The surface in question lies on FliJ, a flagellar protein from Duganella. It takes in a loop near the start of the chain, the helix that follows, and a helical stretch from much later in the sequence. The binder is a 68-residue minibinder with two helices joined by a loop. Every structure and every effect on binding described here comes from computation, and none has been measured.

The target sequence, which may be one domain of the protein: MGARQFQYPLQPIAAQRQWALDALLLELNECNQALAQRHSECQAAREQVAQLTAAWREQALRGTALRADQHALWSGYLLDCRQRQANLEQALASLQEARDGLVEQVSVAQRALDAMDKHRVGLQREFVKAGLSAEFKSADDQWGVLQTIRSRDGD

The starting binder: SRRRRRRLLRRAWEANRAAAEAARRMIRSLEESGGEEEIHGYTLSELRAMLDENLAKMESIERWLEEN

Folding the sequences together gives this model.
């Protein structure tokens, strides 16, 4: 048994499965980065709405009269900020759903790769076993020949 | 970046092509065997599903590369 090497017959398929997992992990990383940015934007939008609400309440408590057009500007601006906050929260929820889907796909792909690795190890074990069996048979054949030669020489 | 993604997708395309070629060889071997139901633990149905999946991914990658 010279330098014979085990070659996994499904290696091209295993390689494709590894590339698919790597691609999913890249997508998951990009999704996590987008989530972090969207989370920060949502937090900032919440803080802006809170700040505007507090400022408007403080102005009212001081008793300073606002003209009708000034009140409309405050109300309109606060409504716009609340709408922006709501839109960002919905976008964040959608990204979280997409992330959950990617995590599931990664889990499935990893299990498929693990199954292929177990298959490869099993085939490799049988390859080694077949090589050892051939060596034992060759040694037995040589021992038998030597015993035959010694018997014929024993006069 | 778009250049890095393009390069990765070309390599993914090549991996899918090699897997499709391997699946085709195993399908042919089963069809020529005259009675074997599996090769390396995969049925003909499973191999055909794998081939179809690889071809679909190649088409999707080609579409993205044309658009980007």
């Amino acid at each position: 048994m010279g330098a014979r090497q085990f070659q996994y017959p499904l290696q091209p398929i295993a390689a494709q499965r590894q590339w698919a997992l790597d691609a999913l992990l890249l997508e998951l990383n990009e999704c996590n980065q987008a989530l972090a940015q969207r989370h920060s934007e949502c937090q900032a939008a919440r803080e802006q709405v809170a700040q505007l609400t507090a400022a408007w309440r403080e102005q009212a408590l001081r008793g300073t009269a606002l003209r009708a057009d000034q009140h409309a500007l405050w109300s309109g601006y606060l409504l716009d900020c609340r709408q922006r906050q709501a839109n960002l929260e919905q976008a964040l929820a959608s990204l979280q759903e997409a992330r959950d889907g990617l995590v599931e796909q990664v889990s499935v792909a990893q299990r498929a790769l693990d199954a292929m690795d177990k298959h490869r190890v099993g085939l490799q074990r049988e390859f080694v076993k077949a090589g050892l069996s051939a060596e034992f048979k060759s040694a037995d054949d040589q021992w038998g020949v030597l015993q035959t030669i010694r018997s014929r020489d024993g006069d | 970046s778009r250049r890095r993604r393009r390069r990765l997708l070309r390599r993914a395309w090549e991996a899918n092509r090699a897997a499709a070629e391997a699946a085709r060889r195993m399908i042919r071997s089963l069809e020529e065997s005259g009675g074997e139901e599996e090769i390396h633990g995969y049925t003909l149905s499973e191999l055909r599903a794998m081939l179809d999946e690889n071809l679909a991914k190649m088409e999707s990658i080609e579409r993205w590369l044309e658009e980007n």

At the outset, the prediction cannot place the binder on the target with confidence. Each step makes one or more replacements in the binder and is compared with the reference, the best design up to that point.

What does p.Met26Leu, in the first helix, do to the starting design? It is predicted to be beneficial. Where the methionine version has no reliable placement, the binder's Leu26 now rests against Leu10 in the target's loop. Leucine is branched and less flexible than methionine, which may help it settle against another hydrophobic side chain. This design becomes the reference.

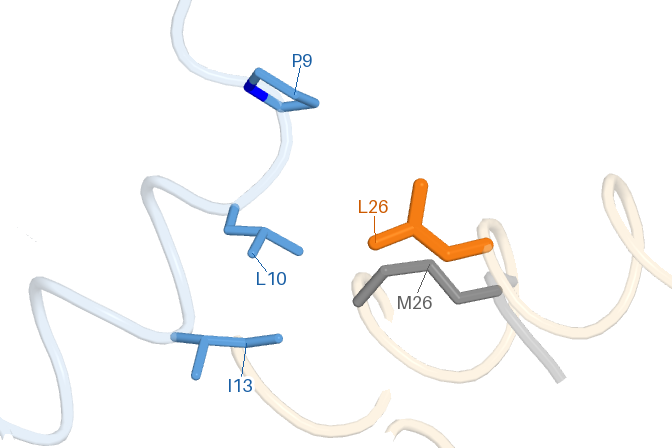
The p.Met26Leu replacement beside target Pro9, Leu10 and Ile13, with the old side chain in gray, the new one in orange and the target's residues in blue. Only one of the repeated predictions is pictured each time, with dashes for its possible hydrogen bonds; only those that persist from model to model count as bonds in the text.

How does p.Lys57Met fare in the second helix? It comes out far behind in the prediction. The binder's Lys57 only grazes target Gln16, yet with methionine there the complex can no longer be modelled with confidence. So faint a contact does not explain so large a loss. The lysine stays.

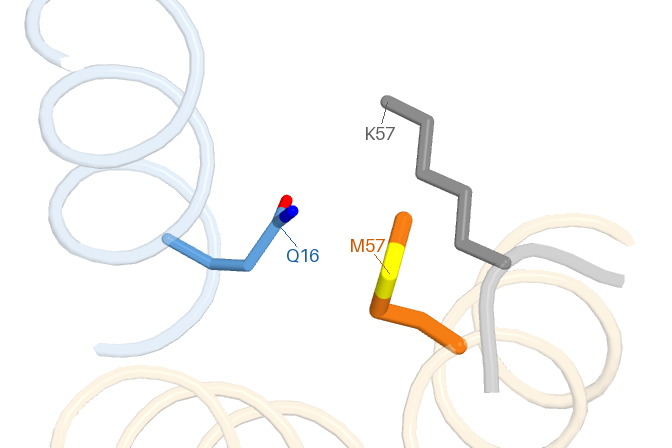
The p.Lys57Met replacement near target Gln16.

What happens when p.Leu8Lys and p.Leu26Ile in the first helix join p.Tyr42Phe in the loop and p.Met50Phe in the second helix? The set is predicted to be strongly deleterious, and no dependable binding arrangement remains. In the reference, binder Leu8 brushes target Trp19 and Leu26, binder Leu26 meets target Leu10, binder Tyr42 lies against target Leu10 and His119, and binder Met50 covers target Ile13. Adding a charge and reshaping so much of this largely hydrophobic face could spoil the fit in several ways. No single replacement can be blamed, and none is kept.

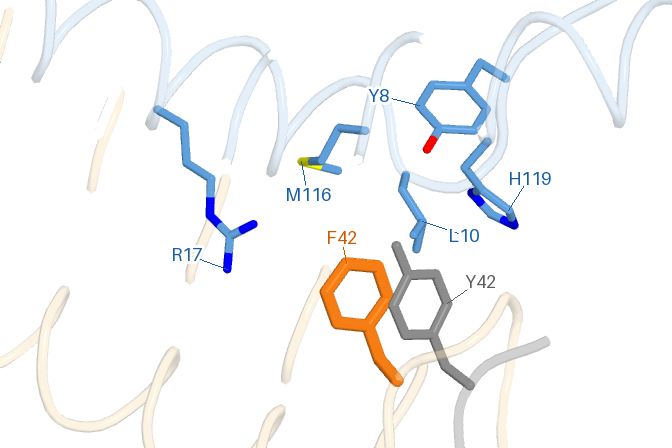
The p.Tyr42Phe replacement among target Tyr8, Leu10, Arg17, Met116 and His119.

And p.Ala18Phe, p.Ala19Gly, p.Arg25Lys and p.Leu26His, all in the first helix? They too fall far behind in the prediction, leaving the binder's position uncertain. Binder Ala18 and Arg25 only skim target Pro12, while binder Ala19 fits against target Ile13 and Gln16. Glycine removes that small packing surface, and histidine puts a polar ring where leucine meets target Leu10. Either might be costly, but their effects cannot be separated. The reference is unchanged.

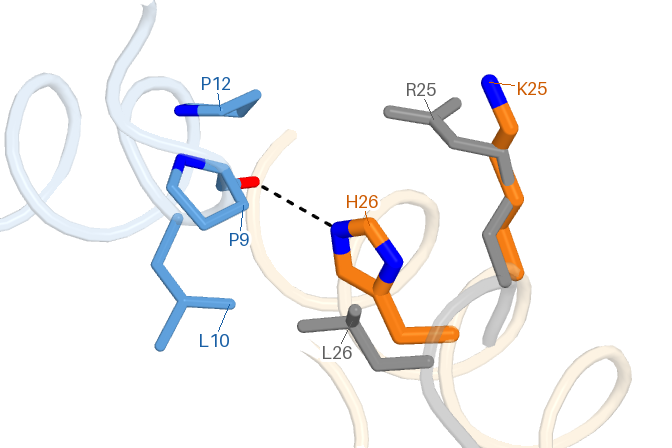
The p.Leu26His and p.Arg25Lys replacements near target Pro9, Leu10 and Pro12.

What comes of combining p.Leu8Phe and p.Ala18Gln in the first helix, p.Glu36Ala in the loop and p.Glu59Pro in the second helix? This combination is predicted to be beneficial. Binder Phe8 sits against target Trp19 and Ala23, where leucine made only glancing contact with the target helix. An aromatic ring offers a broad surface to a tryptophan, so it is a plausible contributor, though the step does not isolate it.

Binder Gln18 skims target Pro12 just as alanine did, and positions 36 and 59 have no lasting contact before or after. Elsewhere, binder Met50 gains packing against target Leu10, and binder Asn54 forms hydrogen bonds to target Gln16 and Arg17. All four replacements pass into the new reference.

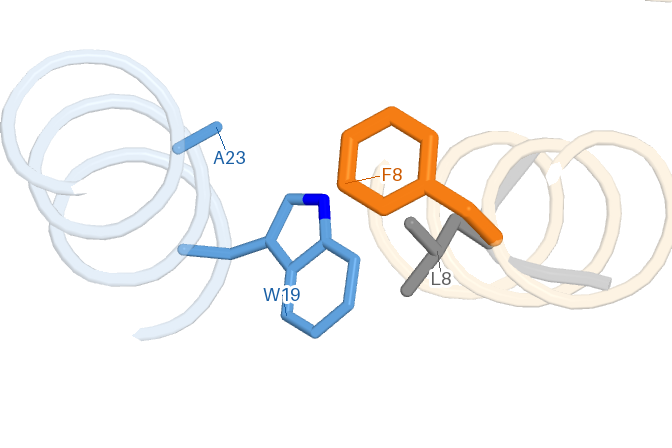
The p.Leu8Phe replacement beside target Trp19 and Ala23, with the old binder laid onto the new pose.

What is the effect of p.Phe8Trp, p.Ala12Lys, p.Asn16Ala and p.Arg25Met along the first helix? The predicted effect is severely deleterious, with no trustworthy placement. In the reference, binder Phe8 and Ala12 both lie against target Trp19, binder Asn16 leans on target Gln16, and binder Arg25 just reaches target Pro12. Enlarging both neighbours of the target's tryptophan may crowd it, and shortening the asparagine may give up useful contact. These remain guesses, and the set is dropped.

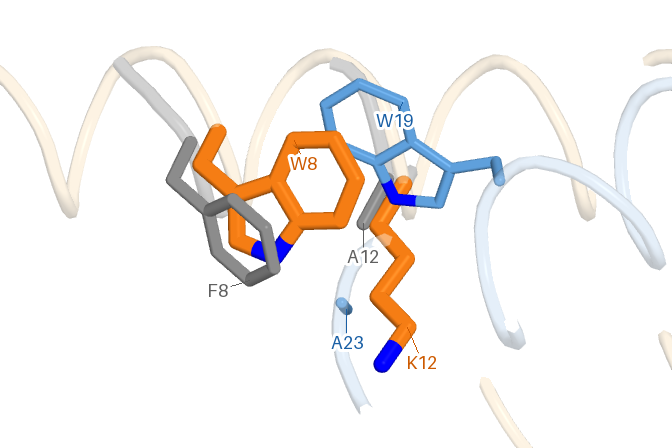
The p.Phe8Trp and p.Ala12Lys replacements near target Trp19 and Ala23, with the variant laid onto the earlier design's pose.

Where do p.Gly34Ala in the loop and p.Glu53Arg in the second helix leave the design? It comes out behind in the prediction. Binder Glu53 forms a salt bridge with target Arg17, and arginine turns that pairing into two positive charges close together. The hydrogen bond from binder Asn54 to the same target residue also disappears, although binder Lys57 no longer brings its own positive charge near it. Position 34 makes no regular contact in either form, so the charge reversal is the likelier cause, though an effect on the loop cannot be excluded. Neither replacement is retained.

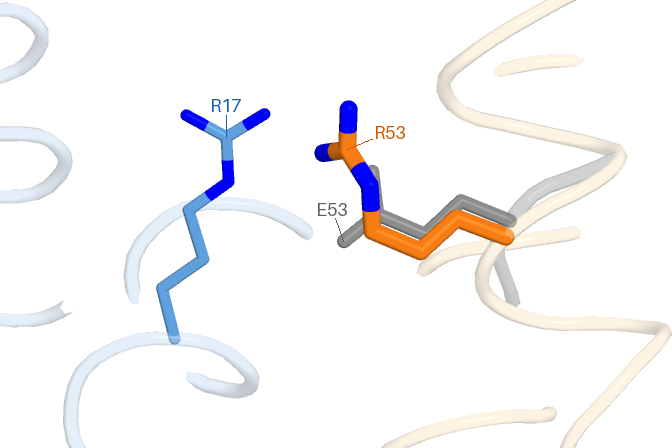
The p.Glu53Arg replacement next to target Arg17.

What about p.Glu32Asn, near the end of the first helix? It is predicted to be neutral. Neither side chain keeps in touch with the target, so removing this negative charge appears to matter little. The reference keeps its glutamate.

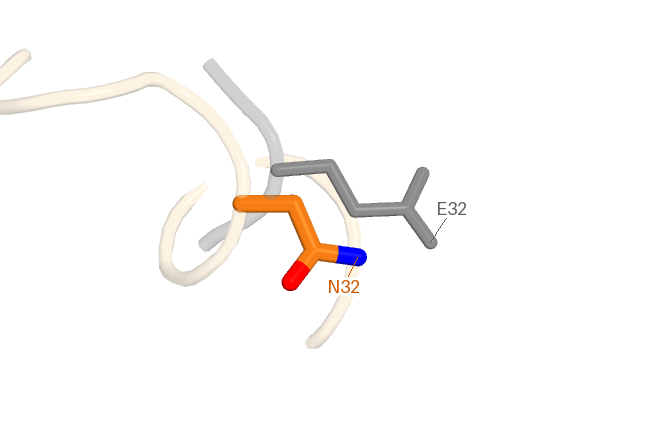
The p.Glu32Asn replacement, with no target residue close enough to be drawn.

How does the binder respond to p.Ala12Gly in the first helix together with p.Asn54Pro in the second? It comes out far ahead in the prediction, even though both positions give up contact. Binder Gly12 only brushes target Trp19, against which alanine packed, and binder Pro54 loses the hydrogen bonds that asparagine made to target Gln16 and Arg17.

The gains appear elsewhere. Binder Arg5 forms a salt bridge with target Glu30, while binder Phe8 adds a backbone hydrogen bond to target Trp19 and packing against target Asp22. Binder Lys57 also ceases to sit near the like charge of target Arg17. Glycine and proline usually destabilize helices, but here they may let the binder seat itself differently along the target. Which matters more is unresolved, and both enter the reference.

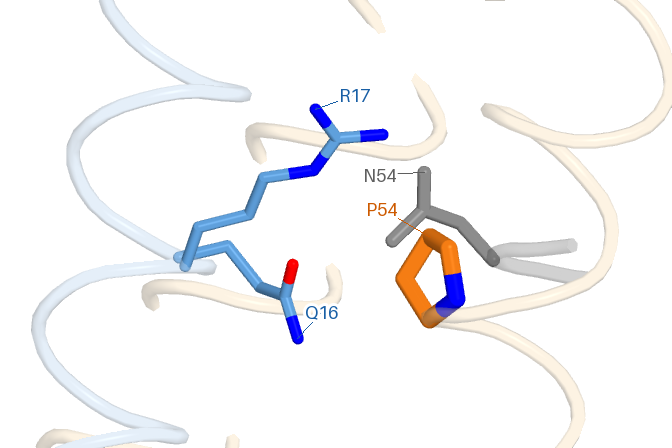
The p.Asn54Pro replacement near target Gln16 and Arg17.

What follows from p.Phe8Ile and p.Ala19Val in the first helix, p.Tyr42Ile in the loop and p.Glu53Ser in the second helix? The result is predicted to be highly deleterious, and the binding arrangement becomes uncertain. Binder Phe8 by now spans target Trp19, Asp22, Ala23 and Leu26, a spread that isoleucine would probably struggle to cover. Valine adds bulk against target Ile13 and Gln16, isoleucine replaces the ring lying on target Leu10 and His119, and serine cannot make a salt bridge with target Arg17. With so many possible causes, none is established. The reference stands.

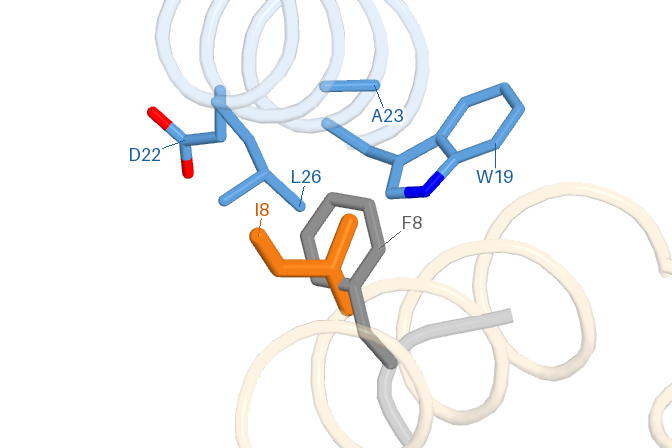
The p.Phe8Ile replacement beside target Trp19, Asp22, Ala23 and Leu26.

What does p.Tyr42Lys do alone in the loop? Its predicted effect is neutral. Binder Lys42 lies against target Leu10 and His119, as tyrosine does. Lysine's long hydrocarbon stem can probably stand in for the ring, which suggests that this position need not be aromatic. With no clear gain, tyrosine remains.

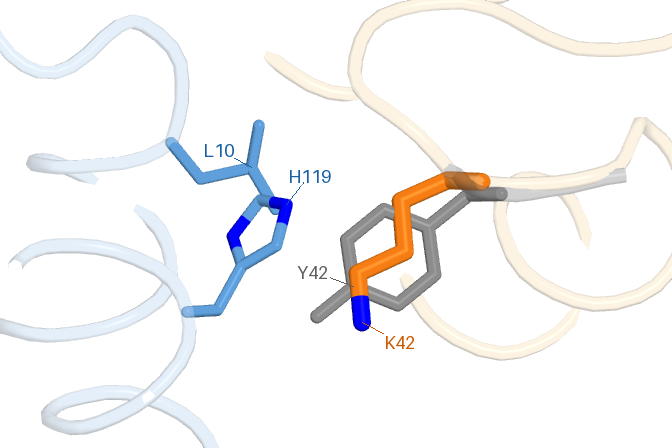
The p.Tyr42Lys replacement beside target Leu10 and His119.

How does p.Lys57Pro play out in the second helix? It lands far behind in the prediction. The lysine lightly touches target Gln16, Trp19 and Ala20, whereas proline makes no persistent contact. More distant packing is lost as well: binder Leu26 against target Leu10, binder His40 against target Leu123, and binder Tyr42 against target His119. Another proline near Pro54 and Pro59 may distort the helix, but methionine also fared badly here, so something about lysine itself may matter. It stays in place.

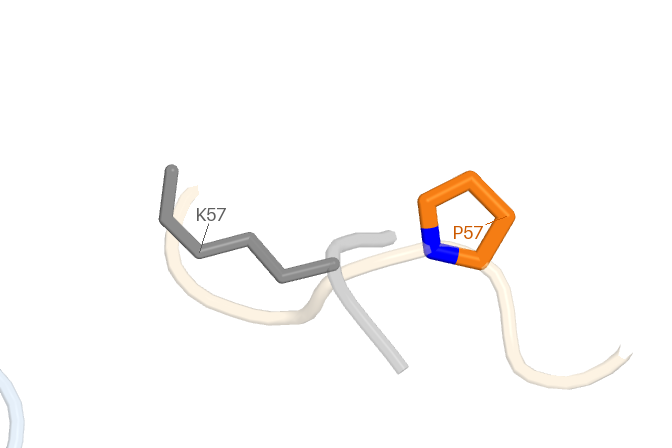
The p.Lys57Pro replacement, with the old binder laid onto the new pose and no target residue close enough to be drawn.

What of p.Leu9Trp and p.Leu26Ile in the first helix, with p.His40Val in the loop and p.Glu53Asp in the second helix? Together they are predicted to be strongly deleterious. Some contacts hold or grow: binder Asp53 keeps the salt bridge to target Arg17, binder Trp9 packs against target Trp19 where leucine only grazed it, and binder Met58 joins it there. Binder Val40 retains the contact with target Pro9 and the backbone hydrogen bond to target His119, but packs against that histidine instead of target Leu123.

Meanwhile, binder Ile26 merely skims target Pro9 and Leu10. Binder Asn16, Met50 and Ile61 lose their packing against target Gln16, Leu10 and Trp19, respectively. The new contacts apparently fail to make up for a looser fit elsewhere, and the set is discarded.

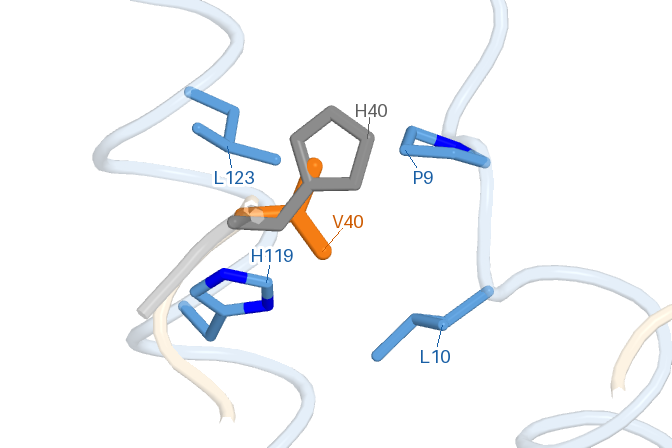
The p.His40Val replacement among target Pro9, Leu10, His119 and Leu123.

How do p.Phe8Ile and p.Ala19Trp in the first helix fare alongside p.His40Ser in the loop and p.Lys57Gln in the second helix? They trail far behind in the prediction, which finds no convincing placement. Binder position 8 again loses its ring beside target Trp19. Tryptophan may be too large for alanine's spot against target Ile13 and Gln16, and serine too short to bridge target Pro9 and Leu123 as histidine does. The lightly contacting binder Lys57 changes too, so the cause stays open. Nothing carries forward.

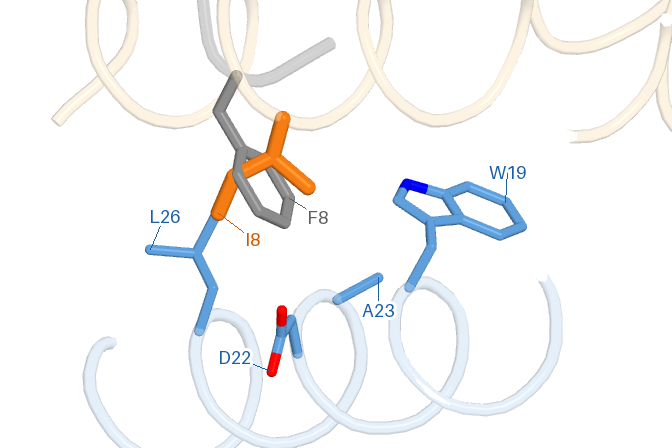
The p.Phe8Ile replacement near target Trp19, Asp22, Ala23 and Leu26.

What happens with p.Arg5His and p.Gly12Met in the first helix? The pair is predicted to be deleterious. Binder His5 no longer makes the salt bridge to target Glu30. Binder Met12 packs against target Trp19, which glycine hardly touched, and binder Arg11 and Ala15 join it. However, binder Phe8 loses its backbone hydrogen bond to that tryptophan and its contact with target Asp22, and binder Ile61 slips off the tryptophan. This undoes much of what arrived with Gly12 and Pro54, though either replacement could be responsible. The reference holds.

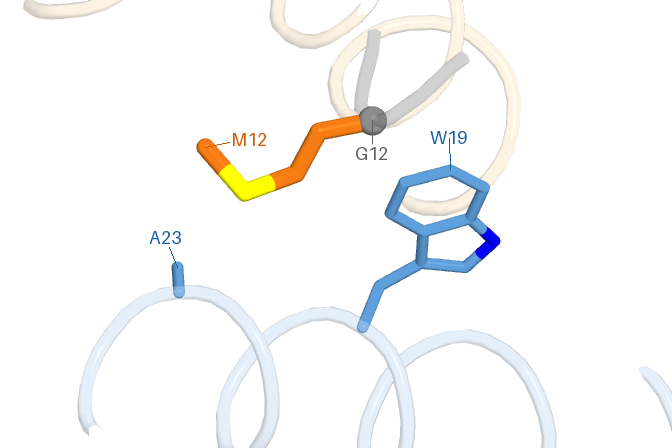
The p.Gly12Met replacement beside target Trp19 and Ala23.

What do p.Arg5Ala, p.Gly12Ala and p.Ala19Gly in the first helix do together with p.Tyr42Phe in the loop? They come out far behind in the prediction, without a dependable model of the complex. The binder loses the charge that pairs with target Glu30, regains a methyl group beside target Trp19, and loses one against target Ile13 and Gln16. The ring next to target Leu10 and His119 also sheds its hydroxyl. Their separate costs are unknown, and none is adopted.

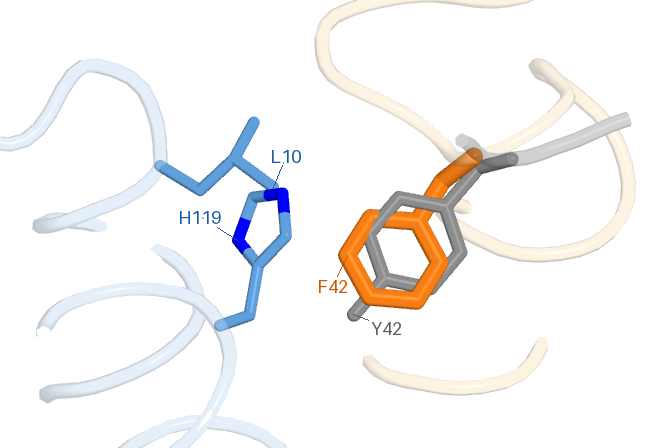
The p.Tyr42Phe replacement beside target Leu10 and His119.

The best design overall is therefore the reference set by p.Ala12Gly and p.Asn54Pro, which also carries p.Leu8Phe, p.Ala18Gln, p.Met26Leu, p.Glu36Ala and p.Glu59Pro. It comes out far ahead of the start in the prediction, with a confidently modelled interface.

Its sequence: SRRRRRRFLRRGWEANRQAAEAARRLIRSLEESGGAEEIHGYTLSELRAMLDEPLAKMPSIERWLEEN

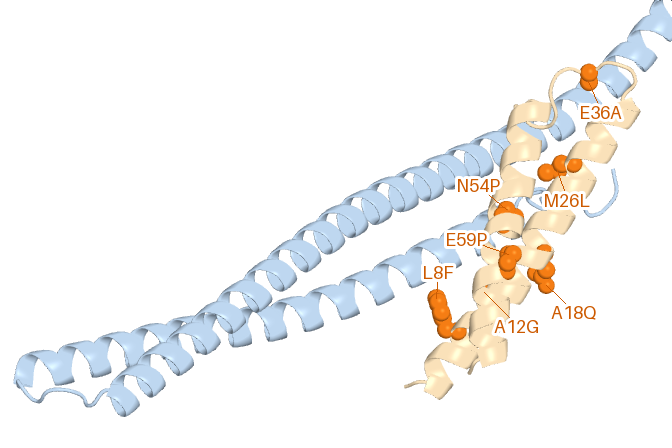
The whole final complex, with the target in pale blue, the binder in pale orange and the side chains that differ from the start as orange spheres.

On this target, the predictions favor hydrophobic cover for two areas. Around target Leu10 and Ile13, that means leucine at binder position 26, methionine at 50 and a long or broad side chain at 42, where tyrosine and lysine serve about equally. Around target Trp19, it means phenylalanine at binder position 8, supported by Ile61, with glycine at 12 in the company of Pro54. Between these areas, the binder's small Ala15, Ala19 and Ala22 fit against target Gln16, Ile13 and Pro12, and binder Asn16 hydrogen bonds to target Gln16. Binder His40 reaches target Pro9, His119 and Leu123.

The predictions also favor complementary charges, with binder Arg5 facing target Glu30 and binder Glu53 facing target Arg17. They argue against replacing binder Lys57 with methionine or proline. Less firmly, because these changes came in groups, they discourage a positive charge at binder position 53, swapping out Phe8 or Ala19, and adding bulk near target Trp19 at the expense of the surrounding fit.